Scientist: A tryptophan sits on a helix of our target, a helix-turn-helix transcriptional regulator from Mycobacteriales, in a site rich in arginines. We start from an antibody Fv, numbered sequentially along each chain.

Target: MNSANTAGRSNKLHSTGLPELLTMKQVAEATGTSVWTVRRRIADGTLIAHRVGPRQIRIERDSVTRILTPIGIGGVA

Starting antibody: VH: EVQLQQSGAELVKPGASVKISCKASGYTSTNYNMNWVKQSRGKSLEWIGYIYPGNGTTNYNQRFKGKATLTVDKSSSTAYIQLNSLTSEDSAVYYCAREDFLLGDAFDYWGQGTSVTVSS VL: DIVMTQTTSSLSASLGDRVTISCRASQDIDDELNWYQQKPDGTVKLLLYYRDQLNSGVPSRFSGSGSGTDYSLTISNLEPEDIATYYCQQSDSDDDTFGGGTKLEIK

In silico complex, binder last:
Amino acid sequence: MNSANTAGRSNKLHSTGLPELLTMKQVAEATGTSVWTVRRRIADGTLIAHRVGPRQIRIERDSVTRILTPIGIGGVA
Amino acid sequence: EVQLQQSGAELVKPGASVKISCKASGYTSTNYNMNWVKQSRGKSLEWIGYIYPGNGTTNYNQRFKGKATLTVDKSSSTAYIQLNSLTSEDSAVYYCAREDFLLGDAFDYWGQGTSVTVSS
Amino acid sequence: DIVMTQTTSSLSASLGDRVTISCRASQDIDDELNWYQQKPDGTVKLLLYYRDQLNSGVPSRFSGSGSGTDYSLTISNLEPEDIATYYCQQSDSDDDTFGGGTKLEIK
Repeated sequence: MNSANTAGRSNKLHSTGLPELLTMKQVAEATGTSVWTVRRRIADGTLIAHRVGPRQIRIERDSVTRILTPIGIGGVA
Repeated sequence: EVQLQQSGAELVKPGASVKISCKASGYTSTNYNMNWVKQSRGKSLEWIGYIYPGNGTTNYNQRFKGKATLTVDKSSSTAYIQLNSLTSEDSAVYYCAREDFLLGDAFDYWGQGTSVTVSS
Repeated sequence: DIVMTQTTSSLSASLGDRVTISCRASQDIDDELNWYQQKPDGTVKLLLYYRDQLNSGVPSRFSGSGSGTDYSLTISNLEPEDIATYYCQQSDSDDDTFGGGTKLEIK
């Protein structure tokens, strides 16, 4: 059953205790990259992914968020 | 070393069924889809379908639905294709091939092929 | 189904030549294009994946190019072991399809 309160899901794990998961297409769209790029980030360990079906890959949302590095403006990284 | 070893050649009569095996070694078979490919004499490669050994989920080329059944035995790391109601059109070499996600789902290792001859 | 067309079914060349084998898809396949080599004894090997990525152990004289619907395999400095049939394959859709193959012979 799809939950109507998606904002609460973005701030917490699912009620099942599973991490929030995204498809490769969702990650590519969210980051402005290609599915091929997403495959490469899974291959080098940058993105954490799980196979949940034959060609159904799910990526942990937190691993996507972690790679979003601010471009420094006046800051020290 | 990754190896896919297929069962031997089959000579069968029209209307019979045949089951071809593909034993995987040198890798964790439940991490890779197994594909099956048909090649009739002098013809191109024709994709039959794949199976995910993790749970047995399959996807078939529409032309092979009802003709081919893909299964796996996880304990022996062996994939199977069963071909039913054989006709001379089914005479071909059948290959198993491992699909590698990291290579864009390309087939990076192939079995040696199994010849099926349907004698009329 | 996405139809993969290799217009040239057979091609003759001399040792040392540069050979180009073409493959066209019936729709944009987003560079999800693979190349396989089938030796006369039936042995099949992956040469390239994702248009231009060499598989492990494949000599650098093999290269891939193209985009959208039009793709090519180039073999430079043709050697005797390159006698084979070459197949393209799209892996963009959940239902894979192969080209008709291009048989390469040494004259």

Colleague: All structures and effects here are a model's predictions, with nothing measured in a lab. That tryptophan is target W36, which meets the light chain. The heavy chain covers the target's R39 to A43 helical stretch, strand residues R51 and I57, and loop residue P54. Both chains reach target R55. Each mutant is compared with the parent, the best design so far.

Scientist: What about heavy N31Y in CDR-H1? The asparagine's backbone hydrogen-bonds to target R51.

Colleague: The prediction is essentially unchanged. Tyrosine only grazes R51 and the bond disappears, so that bond seems dispensable.

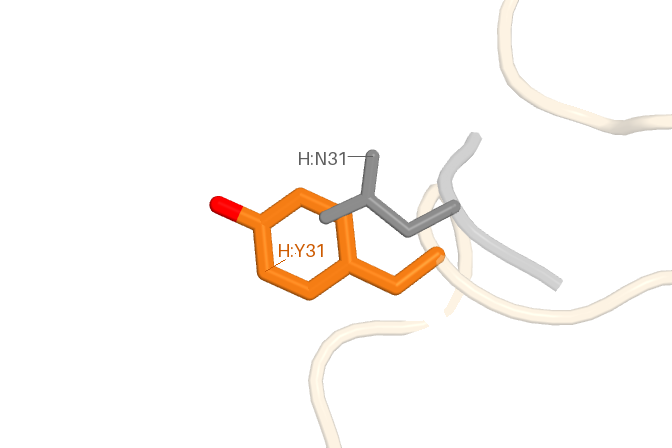
Heavy N31Y, with no target residue near enough to draw; close-ups show old side chains gray, new ones orange and target residues blue. Each close-up shows one of several predicted models, with close polar atoms joined by dashes; the text goes by what most predictions agree on, which may be fewer bonds.

Scientist: Take heavy Y50L, L103F and G104L with light Y50R. Heavy Y50 rests against target P54 and R55, and light Y50 against W36. L103 brushes W36, and G104 brushes W36 and R39.

Colleague: Together they give a predicted loss. Heavy L50 keeps its contacts and F103 spreads over W36, R39 and A43, but heavy N33 and Y52 stop packing against P54. Light R50 puts a positive charge near target R39. Repulsion may contribute, though no substitution is isolated.

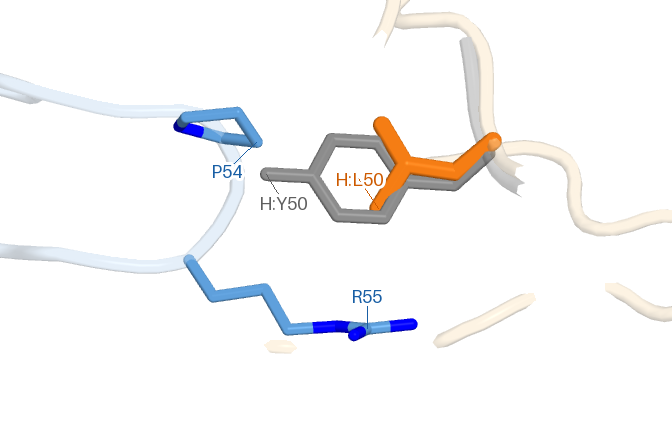
Heavy Y50L beside target P54 and R55, with the parent overlaid on the new pose.

Scientist: And heavy Y52Q alone? This CDR-H2 tyrosine lies against target R51 and P54.

Colleague: That is a predicted loss. Glutamine hardly reaches R51, and heavy N33 loses its hold on P54. An aromatic ring probably offers the arginine and proline a flat surface that a flexible amide cannot.

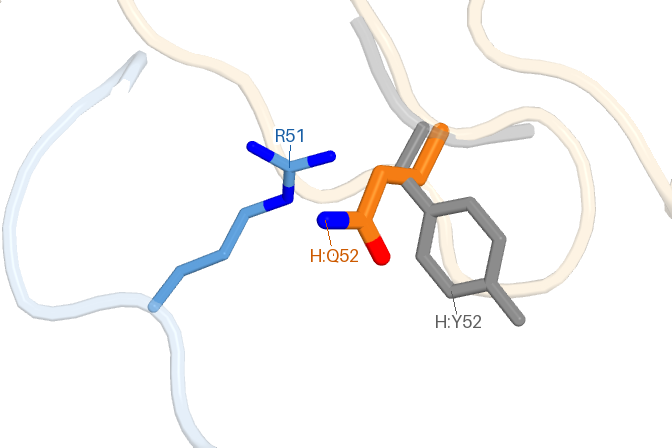
Heavy Y52Q near target R51, with the parent overlaid on the new pose.

Scientist: Suppose we combine heavy N33Y and E99D with light Y50W and S93L. N33 hydrogen-bonds to target P54's backbone, E99 forms a salt bridge with R55, light Y50 meets W36, and S93 skims R55.

Colleague: The predicted loss is large, and the model cannot place the antibody reliably. Shortening the acid or enlarging N33 could disrupt the fit around the target loop, but the cause is unresolved.

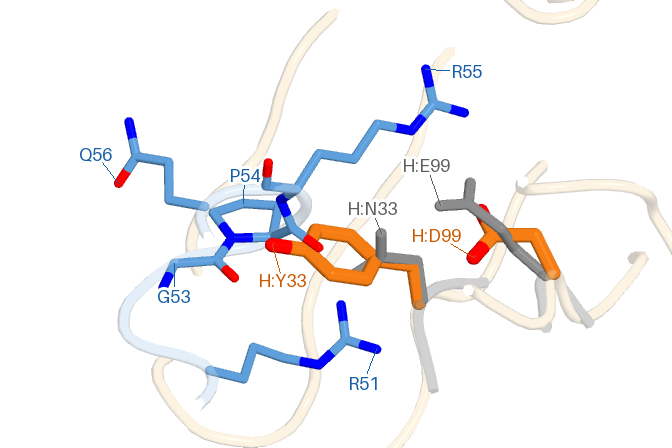
Heavy N33Y and E99D overlaid on the parent's pose, near target R51, G53, P54, R55 and Q56.

Scientist: How about heavy D100S with light D31N, N55Q and D92Y? None of the original residues holds a lasting target contact.

Colleague: They come out about level. Light Y92 now leans on target K25, while the others remain uninvolved. Removing these acids seems tolerable, perhaps because none was paired with a target charge.

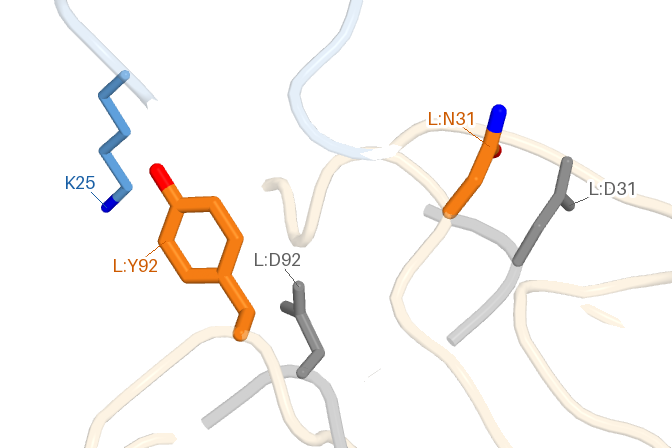
Light D92Y and D31N, shown with target K25.

Scientist: What does heavy G104S do? The CDR-H3 glycine brushes target W36 and R39.

Colleague: It leaves the prediction about where it was. Serine just reaches R39. Salt bridges appear from light E32 to R39 and light D92 to K25, while heavy N31's bond to R51 goes. New bridges evidently do not guarantee a gain.

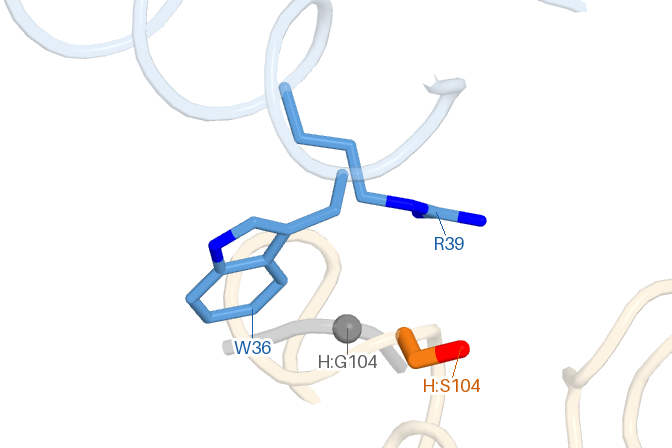
Heavy G104S beside target W36 and R39.

Scientist: Then light Y49N, a framework position whose ring sits against target W36?

Colleague: Here we get a predicted gain, and this mutant becomes the parent. Asparagine still contacts W36. Light D30 and D92 form salt bridges with target K25, and light E32 replaces heavy D105 as R39's partner. The smaller residue may let the light chain settle better, though similar bridges bring no gain with G104S.

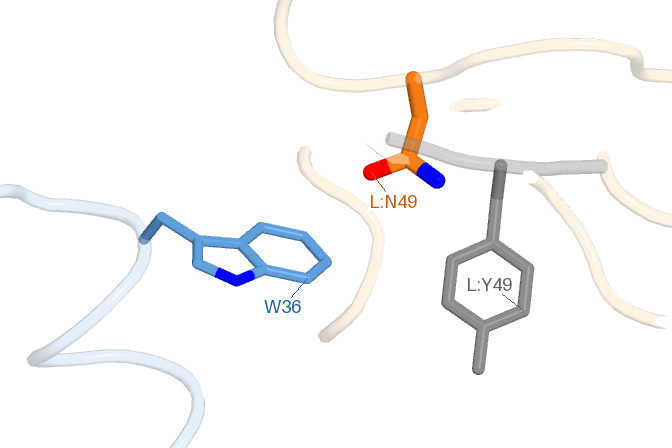
Light Y49N beside target W36.

Scientist: On that parent, consider heavy Y52W, F101I and A106V with light D92Y. Y52 meets target R51 and P54. F101, in CDR-H3, nestles against M24, I42 and I57, its backbone bonding to R39. A106 has no stable contact, and D92 pairs with K25.

Colleague: The set yields a predicted loss. W52 adds target G53, while I101 touches only R51 and I57. The D92 bridge goes, as does heavy L102's backbone bond to R40. Those missing bonds might matter, but blame cannot be assigned.

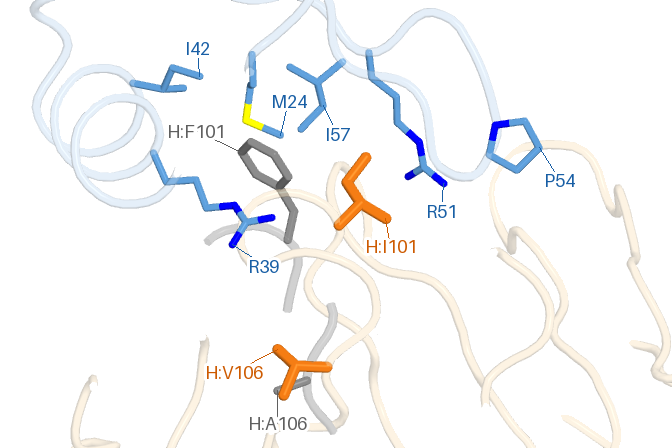
Heavy F101I and A106V with target M24, R39, I42, R51, P54 and I57.

Scientist: What if heavy F101I comes with heavy N31W, N35W and Y50W? N31's backbone bonds to target R51, N35 hydrogen-bonds to R55, and Y50 lies against P54 and R55.

Colleague: A large predicted loss follows. W31 and W50 retain those contacts, but W35 merely presses against R55, and I101 meets R51, R55 and I57. L102's bond to R40 is again missing. Bulky rings may crowd a pocket where R55 needs polar partners.

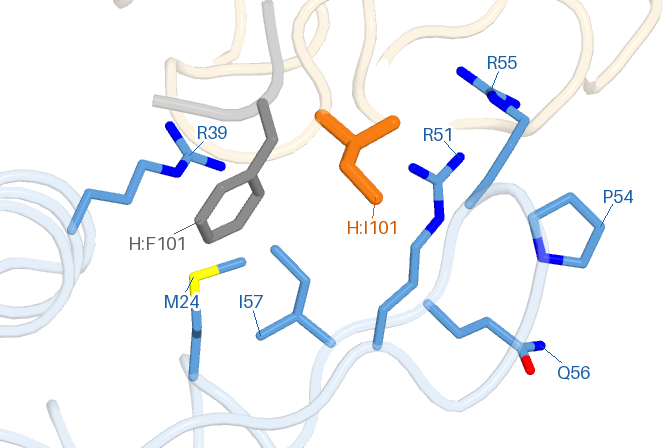
Heavy F101I with target M24, R39, R51, P54, R55, Q56 and I57.

Scientist: Consider heavy Y52G, F101L and F107D with light Y50N. These aromatics touch, respectively, target R51 and P54, the patch around I57, the edge of R55, and W36.

Colleague: This brings a large predicted loss, with no trustworthy placement of the antibody. Removing so many rings plausibly strips away packing surface, and may also unsettle CDR-H3.

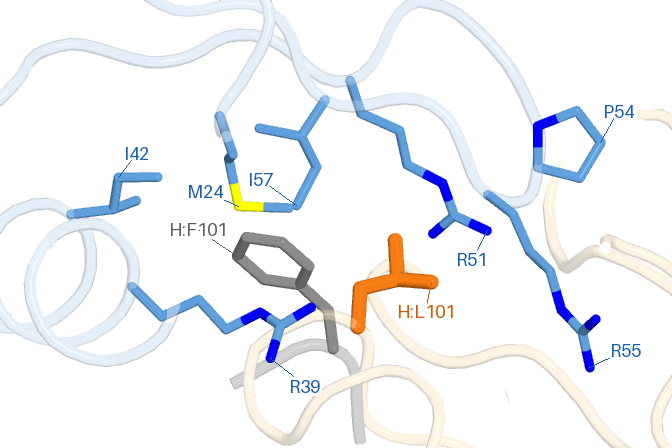
Heavy F101L with target M24, R39, I42, R51, P54, R55 and I57.

Scientist: And heavy Y52W by itself, replacing the ring against target R51 and P54?

Colleague: Neither a gain nor a loss is predicted. Tryptophan keeps both contacts and adds G53. Set beside Y52Q, this suggests that an aromatic face matters here and either ring will serve.

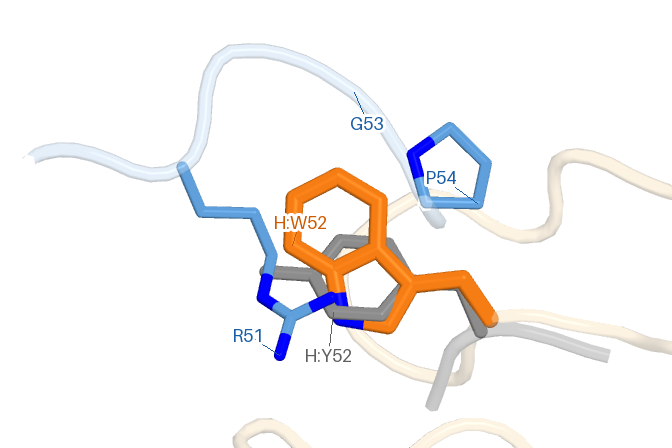
Heavy Y52W against target R51, G53 and P54.

Scientist: How do heavy L102F and G104W fare with light Y50G and D95S? L102 touches target A43 and bonds through its backbone to R40. G104 skims R39, light Y50 meets W36, and D95 skims R55.

Colleague: They produce a large predicted loss, and the model finds no dependable arrangement. Extra bulk against the helix, or losing the ring beside W36, could be responsible.

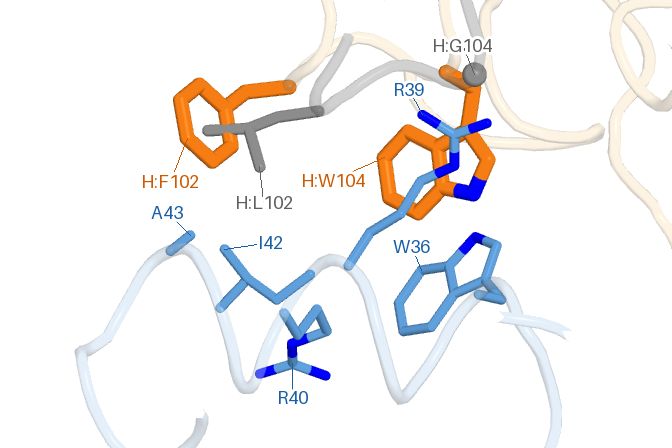
Heavy L102F and G104W with target W36, R39, R40, I42 and A43.

Scientist: What about heavy N31G, at the residue whose backbone bonds to target R51?

Colleague: The prediction holds steady. Glycine keeps the bond, which needs no side chain. With tyrosine also tolerated, this position looks permissive.

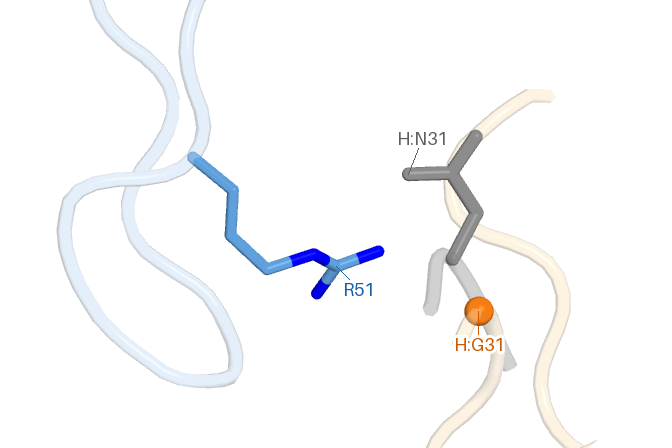
Heavy N31G near target R51.

Scientist: And heavy L102T, where leucine touches target A43 and its backbone bonds to R40?

Colleague: The result is a predicted loss. Threonine still meets A43, but the R40 bond goes, along with light D30's bridge to K25 and light N49's contact with W36. Heavy D105 regains R39. A shorter, polar, branched residue may seat the loop differently against the helix.

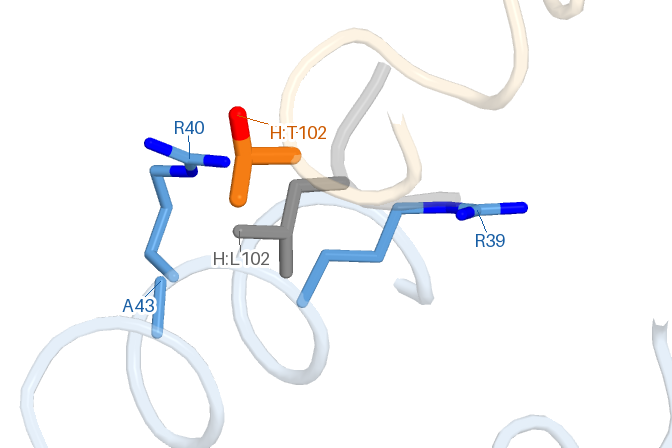
Heavy L102T beside target R39, R40 and A43.

Scientist: What happens with light D95W? This CDR-L3 aspartate only grazes target R55.

Colleague: We see a predicted loss. Tryptophan hardly touches R55 either, yet heavy N35 and light D94 lose their hydrogen bonds to it, and light D92 lets go of K25. The aspartate may support its neighbours through loop shape or negative charge.

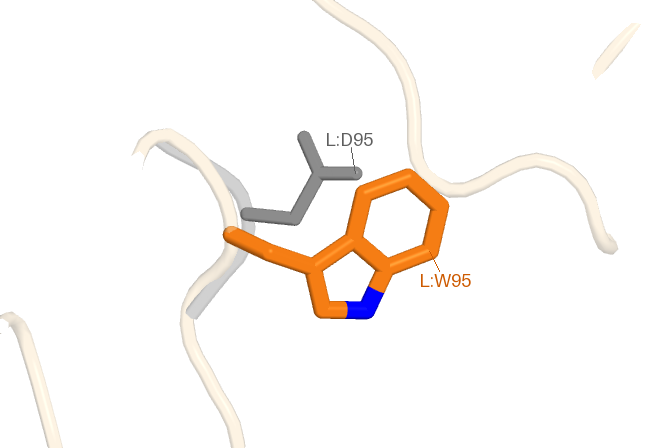
Light D95W, with no target residue near enough to draw.

Scientist: Take heavy Y52W, G54Y, F101I and D105N. Y52 meets target R51 and P54, G54 has no lasting contact, F101 touches M24, I42 and I57 and bonds to R39, and D105 skims R55.

Colleague: This is a predicted gain, and all four are carried forward. W52 adds G53, I101 meets R51 and I57, N105 rests against R55, and Y54 makes no stable contact. Heavy Y32 and N33 now hydrogen-bond to R51, and L102 adds I42 while keeping its R40 bond. Light D92's bridge goes. Y52W is neutral alone and F101I also appears in losing mutants, so the benefit probably depends on the combination.

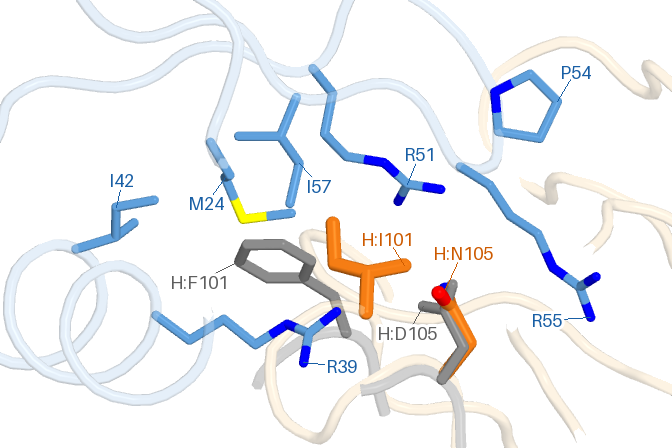
Heavy F101I and D105N with target M24, R39, I42, R51, P54, R55 and I57.

Scientist: Which design is best overall?

Colleague: That last mutant, carrying light Y49N and heavy Y52W, G54Y, F101I and D105N. It shows a large predicted gain over the start, with moderate confidence in its interface.

Final antibody: VH: EVQLQQSGAELVKPGASVKISCKASGYTSTNYNMNWVKQSRGKSLEWIGYIWPYNGTTNYNQRFKGKATLTVDKSSSTAYIQLNSLTSEDSAVYYCAREDILLGNAFDYWGQGTSVTVSS VL: DIVMTQTTSSLSASLGDRVTISCRASQDIDDELNWYQQKPDGTVKLLLNYRDQLNSGVPSRFSGSGSGTDYSLTISNLEPEDIATYYCQQSDSDDDTFGGGTKLEIK

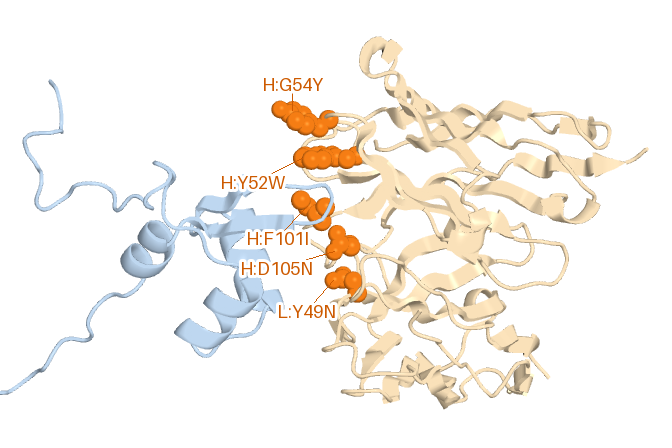
The final complex, with the target pale blue, the antibody pale orange and side chains that differ from the start as orange spheres.

Scientist: So what does this target want from a binder?

Colleague: The predictions favor an aromatic residue at heavy 52 against target R51 and P54, and leucine at heavy 102 against the helix. The best design also has a hydrophobic residue at heavy 101 beside I57, and surrounds R55 with acids and polar partners: heavy E99 and N35, light D94 and D96. At W36, asparagine is favored over tyrosine at light 49, alongside light Y50 and Q53. Light D30 and E32 complement K25 and R39.

The predictions argue against glutamine at heavy 52, threonine at heavy 102 and tryptophan at light 95. Less certainly, since the evidence comes from combined substitutions, they discourage crowding R55, putting positive charge near R39 and removing several aromatics at once.